Reading the interface of a minibinder against HypA

A histidine projects from a helix of the bacterial hydrogenase maturation factor HypA, right beside an exposed β-strand edge. Its ring offers a binder both a flat surface to lean on and a partner for hydrogen bonds. Here a 63-residue minibinder covers that site, and each set of substitutions is made on the best design so far, which I call the working design. Every structure and every effect on binding is a computed prediction, not a measurement.

Target sequence: MHELSVTQSILDIALAHAQGAGASRILKVNLAIGELSGLVGEYIQFYFDFISKGTMAEGAELTFRHVPAQFRCLECGAEYEPDGDDWTCPECGALRPIAVGGKELLVESIEVE

Starting binder: QPPPPRATFVLTIEERIDADGGRTATARPEFRLSDGDDPAADRRAFERMARRWEAFLEARLRQ

A model of the two together, with the target as the first chain:
Amino acid sequence: MHELSVTQSILDIALAHAQGAGASRILKVNLAIGELSGLVGEYIQFYFDFISKGTMAEGAELTFRHVPAQFRCLECGAEYEPDGDDWTCPECGALRPIAVGGKELLVESIEVE
Amino acid sequence: QPPPPRATFVLTIEERIDADGGRTATARPEFRLSDGDDPAADRRAFERMARRWEAFLEARLRQ
Repeated sequence: MHELSVTQSILDIALAHAQGAGASRILKVNLAIGELSGLVGEYIQFYFDFISKGTMAEGAELTFRHVPAQFRCLECGAEYEPDGDDWTCPECGALRPIAVGGKELLVESIEVE
Repeated sequence: QPPPPRATFVLTIEERIDADGGRTATARPEFRLSDGDDPAADRRAFERMARRWEAFLEARLRQ
């Protein structure tokens, strides 16, 4: 239930900031979701609609900004975006990537009233 | 005739889920114009919210 626990965290963050600002309702939650996160935005919206009932976030629209995968080659240090399923380094041809971007999930902003 | 738009605020948070504690949050309130009768009231509400949120952020990030 990875999406459900992540969605609860999204809701908790949005509510904390909205309540801390003295807002009465959350209209939108703008998210950045990494290509390497394994998360599906449609599932997150579905769970959010369910768990947000009765809170000031009920009915809020989620948006998802895509964050592409970014690798660093452990052999030569080049940073690159993978080409589909081909994760080899374009500079040296080694297959020793580490992910340095694209795992992110963050609450970027909320829109409140 | 559609209802007038309400004043809304954008709170820029940039808070990671399952992060190791690298929190970044900024107060970047953005006011959408109300077509209603009292823009001064909307501006006061905006300023009140911004002050509250800045105080909240200072407390949250201090921990």

In the starting model, binder Phe9, Leu11, Ile13, Glu14, Glu15 and Ile17 form backbone hydrogen bonds along the target strand from Leu105 to Val112. The binder's helix lays Met49, Arg52, Trp53 and Phe56 against the end of the target helix. The histidine, target His17, sits between these two elements, hydrogen bonded to binder Glu15 and Trp53. Substitutions always refer to the binder.

The first design, with L11K, E15Y and R16H, is predicted to reduce affinity sharply. No reliable bound arrangement emerges, so only the old contacts offer clues. Leu11 rests on target Ile110 and Val112, where lysine would put a charge against hydrophobic side chains, and tyrosine may be too bulky to take over Glu15's bond to target His17. Arg16 only grazes the target. The starting binder remains the working design.

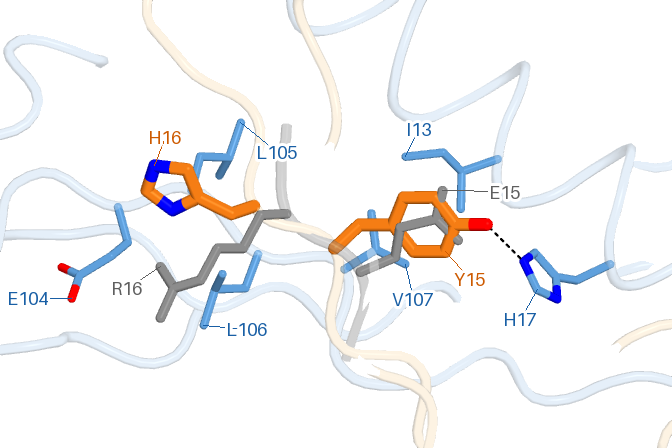
E15Y and R16H near target Ile13, His17 and Glu104 to Val107, with old side chains in gray, new ones in orange and target residues in blue. Each close-up shows one of several predicted models, with close polar atoms joined by dashes; the text goes by what most predictions agree on, which may be fewer bonds.

The binder with T8I and S34A is a stronger predicted hit than the working design. Position 8, on the first strand, touches target Leu27 before and after, and isoleucine plausibly suits that leucine better while keeping threonine's strand-friendly branching. Position 34 has no lasting target contact in either form, though its share of the gain cannot be separated out. The salt bridge from binder Arg32 to target Glu111 disappears along the way. Both substitutions are carried forward.

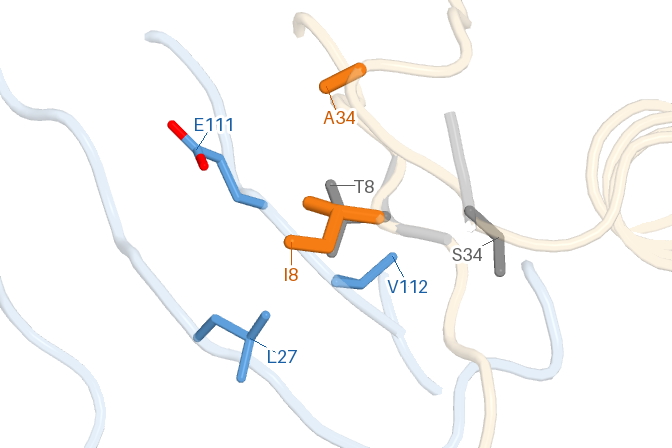
T8I and S34A, shown with target Leu27, Glu111 and Val112.

Modelled affinity after A7G, D18G and T24R stands below that of the working design. Positions 7 and 18 only brush the target and position 24 makes no steady contact, but neighboring binder Arg6 loses its salt bridge to target Glu113. Two new glycines may loosen the loop and strand that hold the contact residues in place.

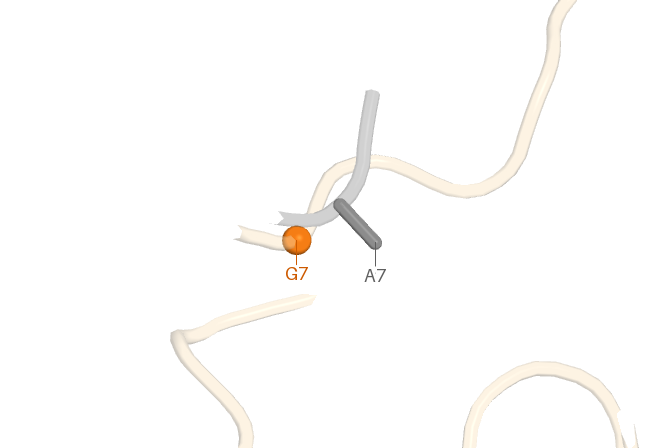
A7G, with no target residue near enough to be drawn.

With E15D, R16M and A19G, predicted binding deteriorates. Asp15, on the second strand, keeps the backbone bond to target Val107 and the contact with target Ile13, but loses the hydrogen bond to His17, perhaps because it is one carbon shorter. Met16 adds target Glu104 to an existing Leu106 contact, while Gly19 gives up a faint touch on target Met1. The extra packing does not rescue the combination.

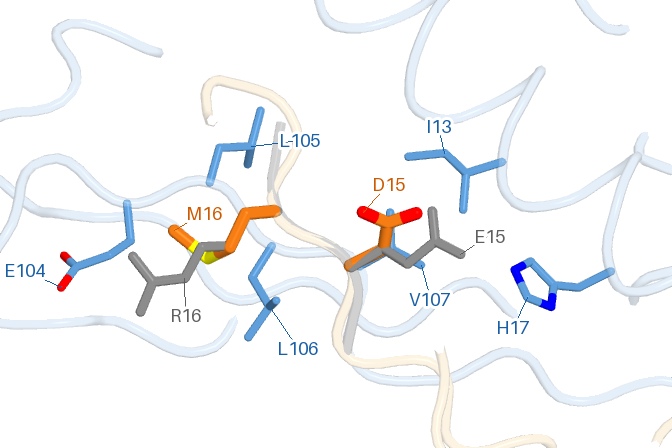
E15D and R16M beside target Ile13, His17 and Glu104 to Val107.

Given V10L, E15D and R52S, the design is expected to fall far short of the working design in binding. Leu10 reaches target Ser109 as well as Glu111, and Ser52 stays on target Ala21 while bonding to the backbone of Gly20. This time Asp15 retains the bond to target His17, so losing that bond cannot be a general explanation for aspartate. The contacts do not account for so large a drop.

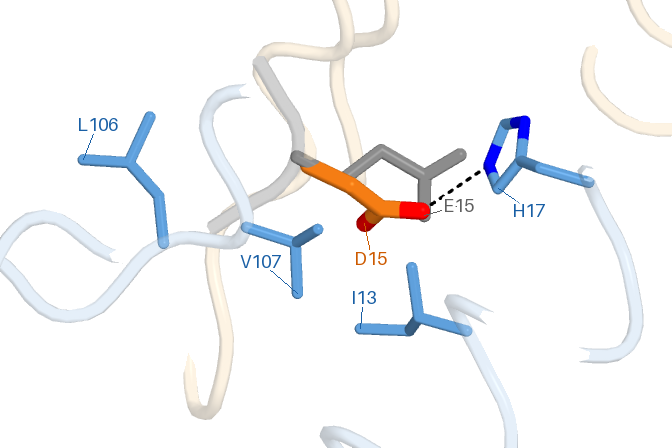
E15D among target Ile13, His17, Leu106 and Val107.

Computed binding after V10Y, I17Q and F56E is far worse, and the binder can no longer be placed with confidence. Binder Ile17 normally nestles among target Ser9, Ile10, Ile13 and Leu105, while Phe56 covers target Ala16, His17 and Gly20. Making both polar probably strips hydrophobic packing from two separate patches. The larger tyrosine at position 10, beside target Glu111, may contribute too.

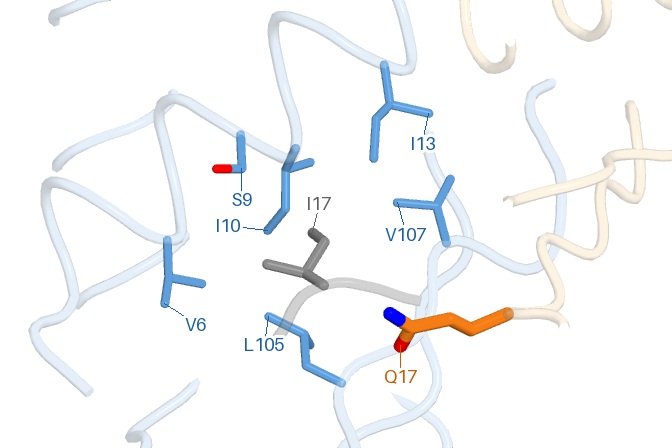
I17Q laid onto the earlier design's pose, near target Val6, Ser9, Ile10, Ile13, Leu105 and Val107.

Together, F9W, R52I and R60Y make a strongly affinity-reducing change in the model. Trp9 keeps its backbone bond to target Val112 and now lies against Val112 and Glu113. Ile52 still meets target Ala21, and Tyr60 leans on His17, which the arginine hardly reached. Nothing in these contacts explains the loss, a reminder that touching more of the target need not mean fitting it better.

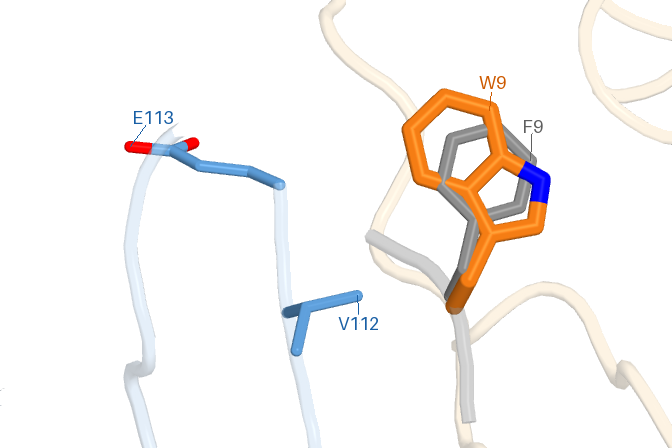
F9W next to target Val112 and Glu113.

The binder carrying E14Q, E15K and L57F is a much weaker predicted hit, with no dependable docked structure. Glu14 bonds to target Val107 and Glu108 through its backbone, which glutamine could also do, and Leu57 is only marginally in contact with target His17. The charge reversal at position 15, next to that histidine, is the natural suspect, although it is not tested alone.

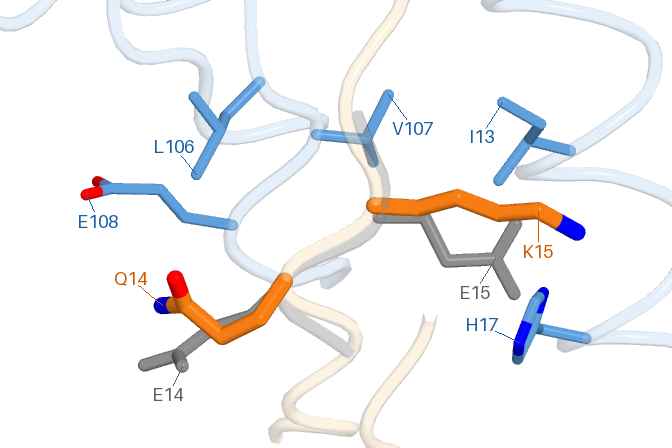
E15K and E14Q with target Ile13, His17 and Leu106 to Glu108.

After L11Y, E15K and F56L, expected affinity stands far below that of the working design. Again the complex is too uncertain to read. Besides repeating the lysine, this design puts a large ring where Leu11 fits against target His17 and Ile110, and removes the Phe56 ring from the target helix. All three changes could disturb the histidine's surroundings.

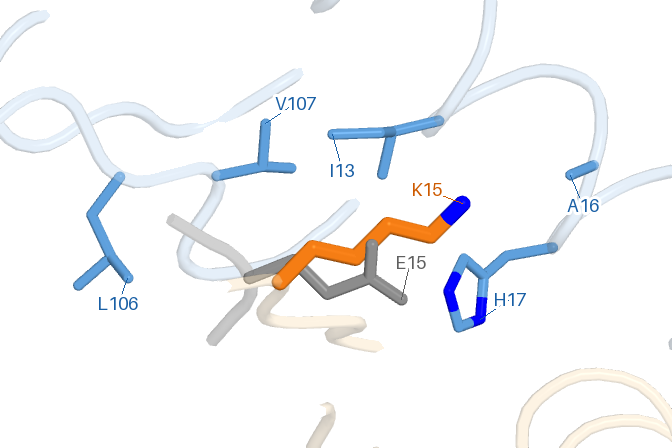
E15K superimposed on the earlier design's pose, near target Ile13, Ala16, His17, Leu106 and Val107.

With E15I, I17V and W53I, modelled binding deteriorates severely, leaving no trustworthy placement. Glu15 and Trp53 both hydrogen bond to target His17 in the working design, and an isoleucine side chain can replace neither bond. Valine at binder position 17 would also fill less of the hydrophobic patch around target Ile10 and Leu105.

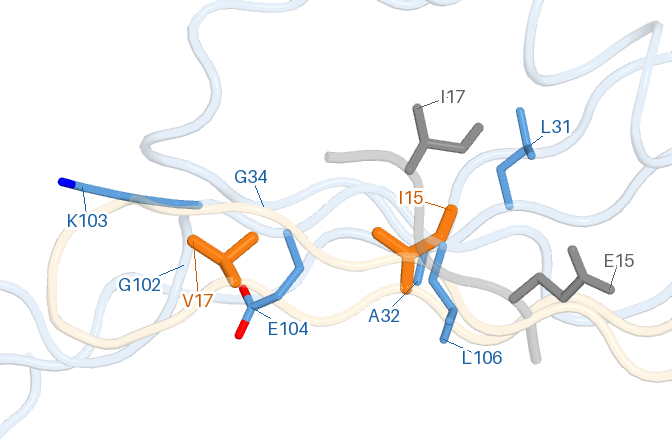
E15I and I17V laid onto the earlier design's pose, with target Leu31, Ala32, Gly34, Gly102 to Glu104 and Leu106.

Given R6H, R48V and F56S, binding is expected to fall short of the working design. His6 loses the salt bridge that arginine made to target Glu113. Ser56 touches only target Gly20, where phenylalanine also covered Ala16 and His17. Either loss could matter, whereas position 48 has no steady contact before or after.

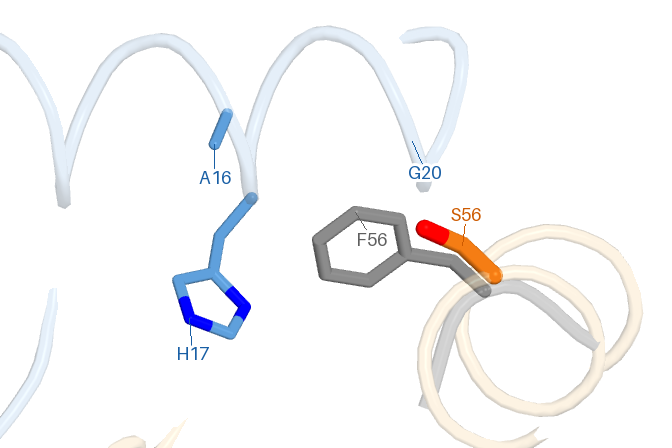
F56S facing target Ala16, His17 and Gly20.

Predicted binding after A7R, E15N and R48N is worse than that of the working design. Asn15 holds on to target Ile13 and the Val107 backbone but makes no bond to His17. Position 7 remains peripheral and position 48 stays off the target. The result fits a preference for glutamate at 15, though binder Arg6 also loses some packing against target Glu113.

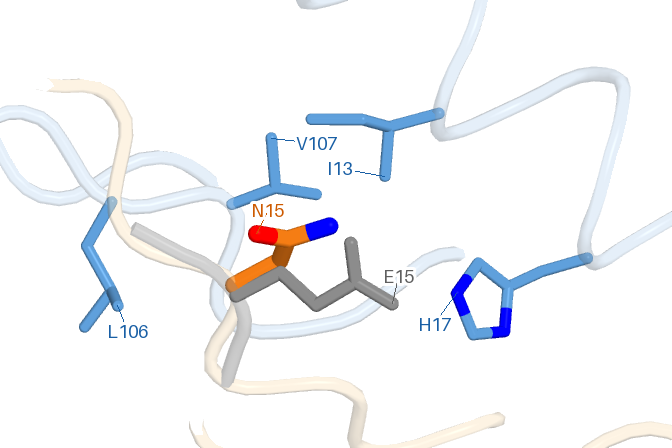
E15N alongside target Ile13, His17, Leu106 and Val107.

The F31L, A41R and W53Y design is predicted to enhance affinity greatly. Tyr53 preserves tryptophan's hydrogen bond to target His17 and its contact with Ala21, and also packs against the histidine. Nearby, binder Pro29 now meets His17, binder Leu11 reaches Ala21, and binder Ile13 meets the target's own Ile13, although the Arg6 salt bridge drops out. The smaller ring may let the surfaces settle closer. Positions 31 and 41 make no steady target contact but could act through the binder's fold, so tyrosine cannot take sole credit. All three substitutions join the working design.

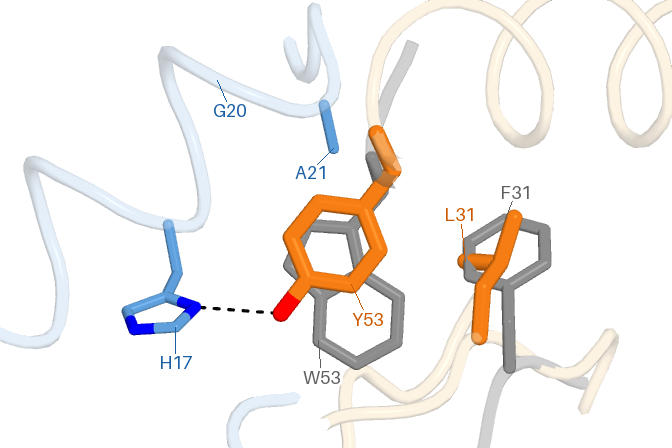
W53Y and F31L, shown with target His17, Gly20 and Ala21.

The binder with T24R, A45Q and L61A is a stronger hit in the predictions. Gln45, on the helix, just grazes target Glu113, and the other two stay off the target. The new contacts arise elsewhere: binder Arg60 hydrogen bonds to target His17, and Arg6 returns to Glu113. The benefit therefore looks indirect. These substitutions are kept, including T24R, which earlier appeared in a losing design alongside two glycines.

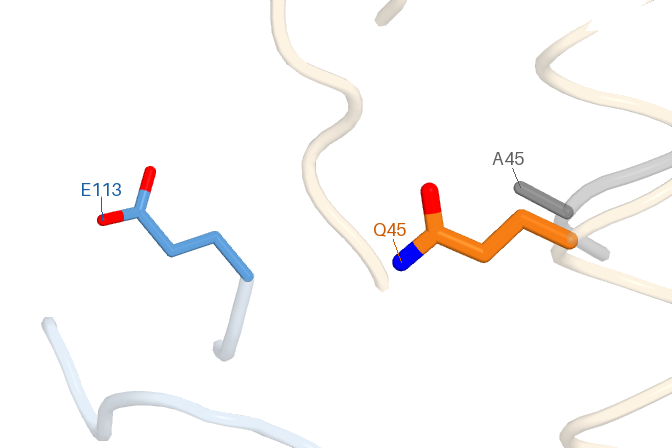
A45Q near target Glu113.

Computed affinity after D18G and A19P stands about level with that of the working design. Pro19, in a loop, settles against target Met1 and Lys103, where alanine had only skimmed His2. Gly18 comes faintly into contact, and binder Arg6 loses its packing on target Glu113. With no clear net gain, neither substitution is kept.

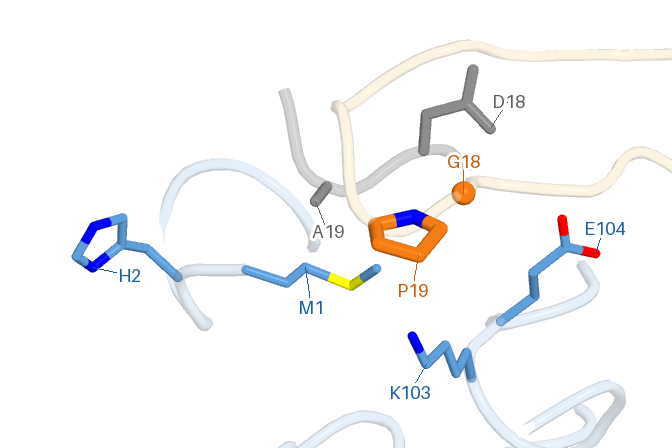
A19P and D18G beside target Met1, His2, Lys103 and Glu104.

With A7G, D18G and A19P, predicted binding deteriorates. Only A7G distinguishes this from the previous design, so it is the likely cost, at least in this background. Position 7 skims target Val112 and Glu113 as either residue, and Pro19 now hardly reaches Lys103. Added flexibility just ahead of the first strand would fit both designs containing Gly7.

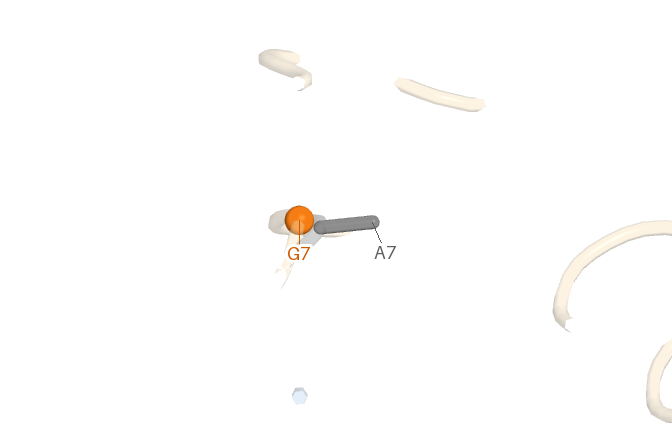
A7G in close-up, with no target residue within drawing range.

Given L11V, R16W and R52Q, the design is expected roughly to equal the working design in binding. Val11 keeps its backbone bond and packing with target Ile110 but no longer reaches His17 or Ala21. Trp16 spreads over target Glu104, Leu105 and Leu106, where arginine made little contact. Gln52 stays on target Ala21 and trades contact with Gly22 for a bond to the Gln19 backbone. Gains and losses may cancel, and the working design is unchanged.

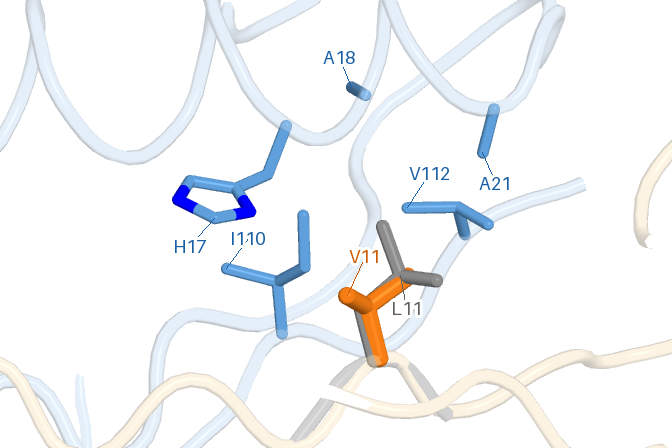
L11V among target His17, Ala18, Ala21, Ile110 and Val112.

Modelled binding after E15P and Y53F is far worse, with no convincing bound structure. In the working design, Glu15 no longer bonds to target His17, but it still lies on target Ile13 and pairs with the Val107 backbone. Proline lacks an amide hydrogen and tends to distort strands, while phenylalanine lacks the hydroxyl that Tyr53 offers to His17. Either or both could be responsible.

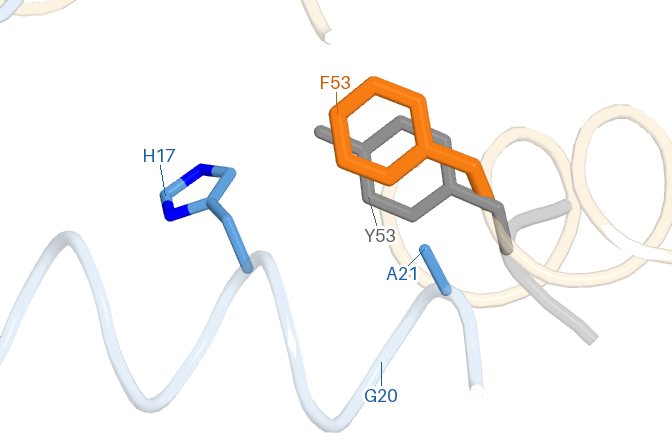
Y53F facing target His17, Gly20 and Ala21.

The best design overall carries T8I, T24R, F31L, S34A, A41R, A45Q, W53Y and L61A. Its interface is confidently modelled, and it is predicted to bind far better than the starting binder.

Final sequence: QPPPPRAIFVLTIEERIDADGGRRATARPELRLADGDDPARDRRQFERMARRYEAFLEARARQ

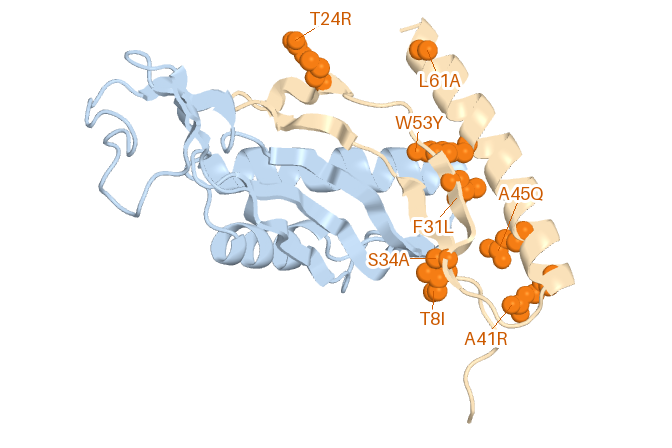
The whole final complex, with the target pale blue, the binder pale orange and side chains that differ from the start as orange spheres.

The predictions favor a binder that pairs its backbone with target Leu105 to Val112 through positions 9, 11, 13, 14, 15 and 17. They favor aliphatic side chains along that stretch: isoleucine at 8 against target Leu27, leucine or possibly valine at 11 against Ile110, and isoleucines at 13 and 17 against the target helix. Around target His17 they favor close packing combined with hydrogen bonding, supplied by binder Tyr53 and Phe56 with support from Pro29 and Arg60, while Met49 and Arg52 cover target Ala21.

Glutamate is the safest choice at binder position 15, since every design replacing it fares worse, though always with other substitutions present. The predictions also argue against charged or bulky residues at 11, polar residues at 17 or 56, glycine at 7 and proline within the paired strand. Added contacts at the margins bring no dependable benefit, whereas the largest predicted gain accompanies a closer fit around the histidine.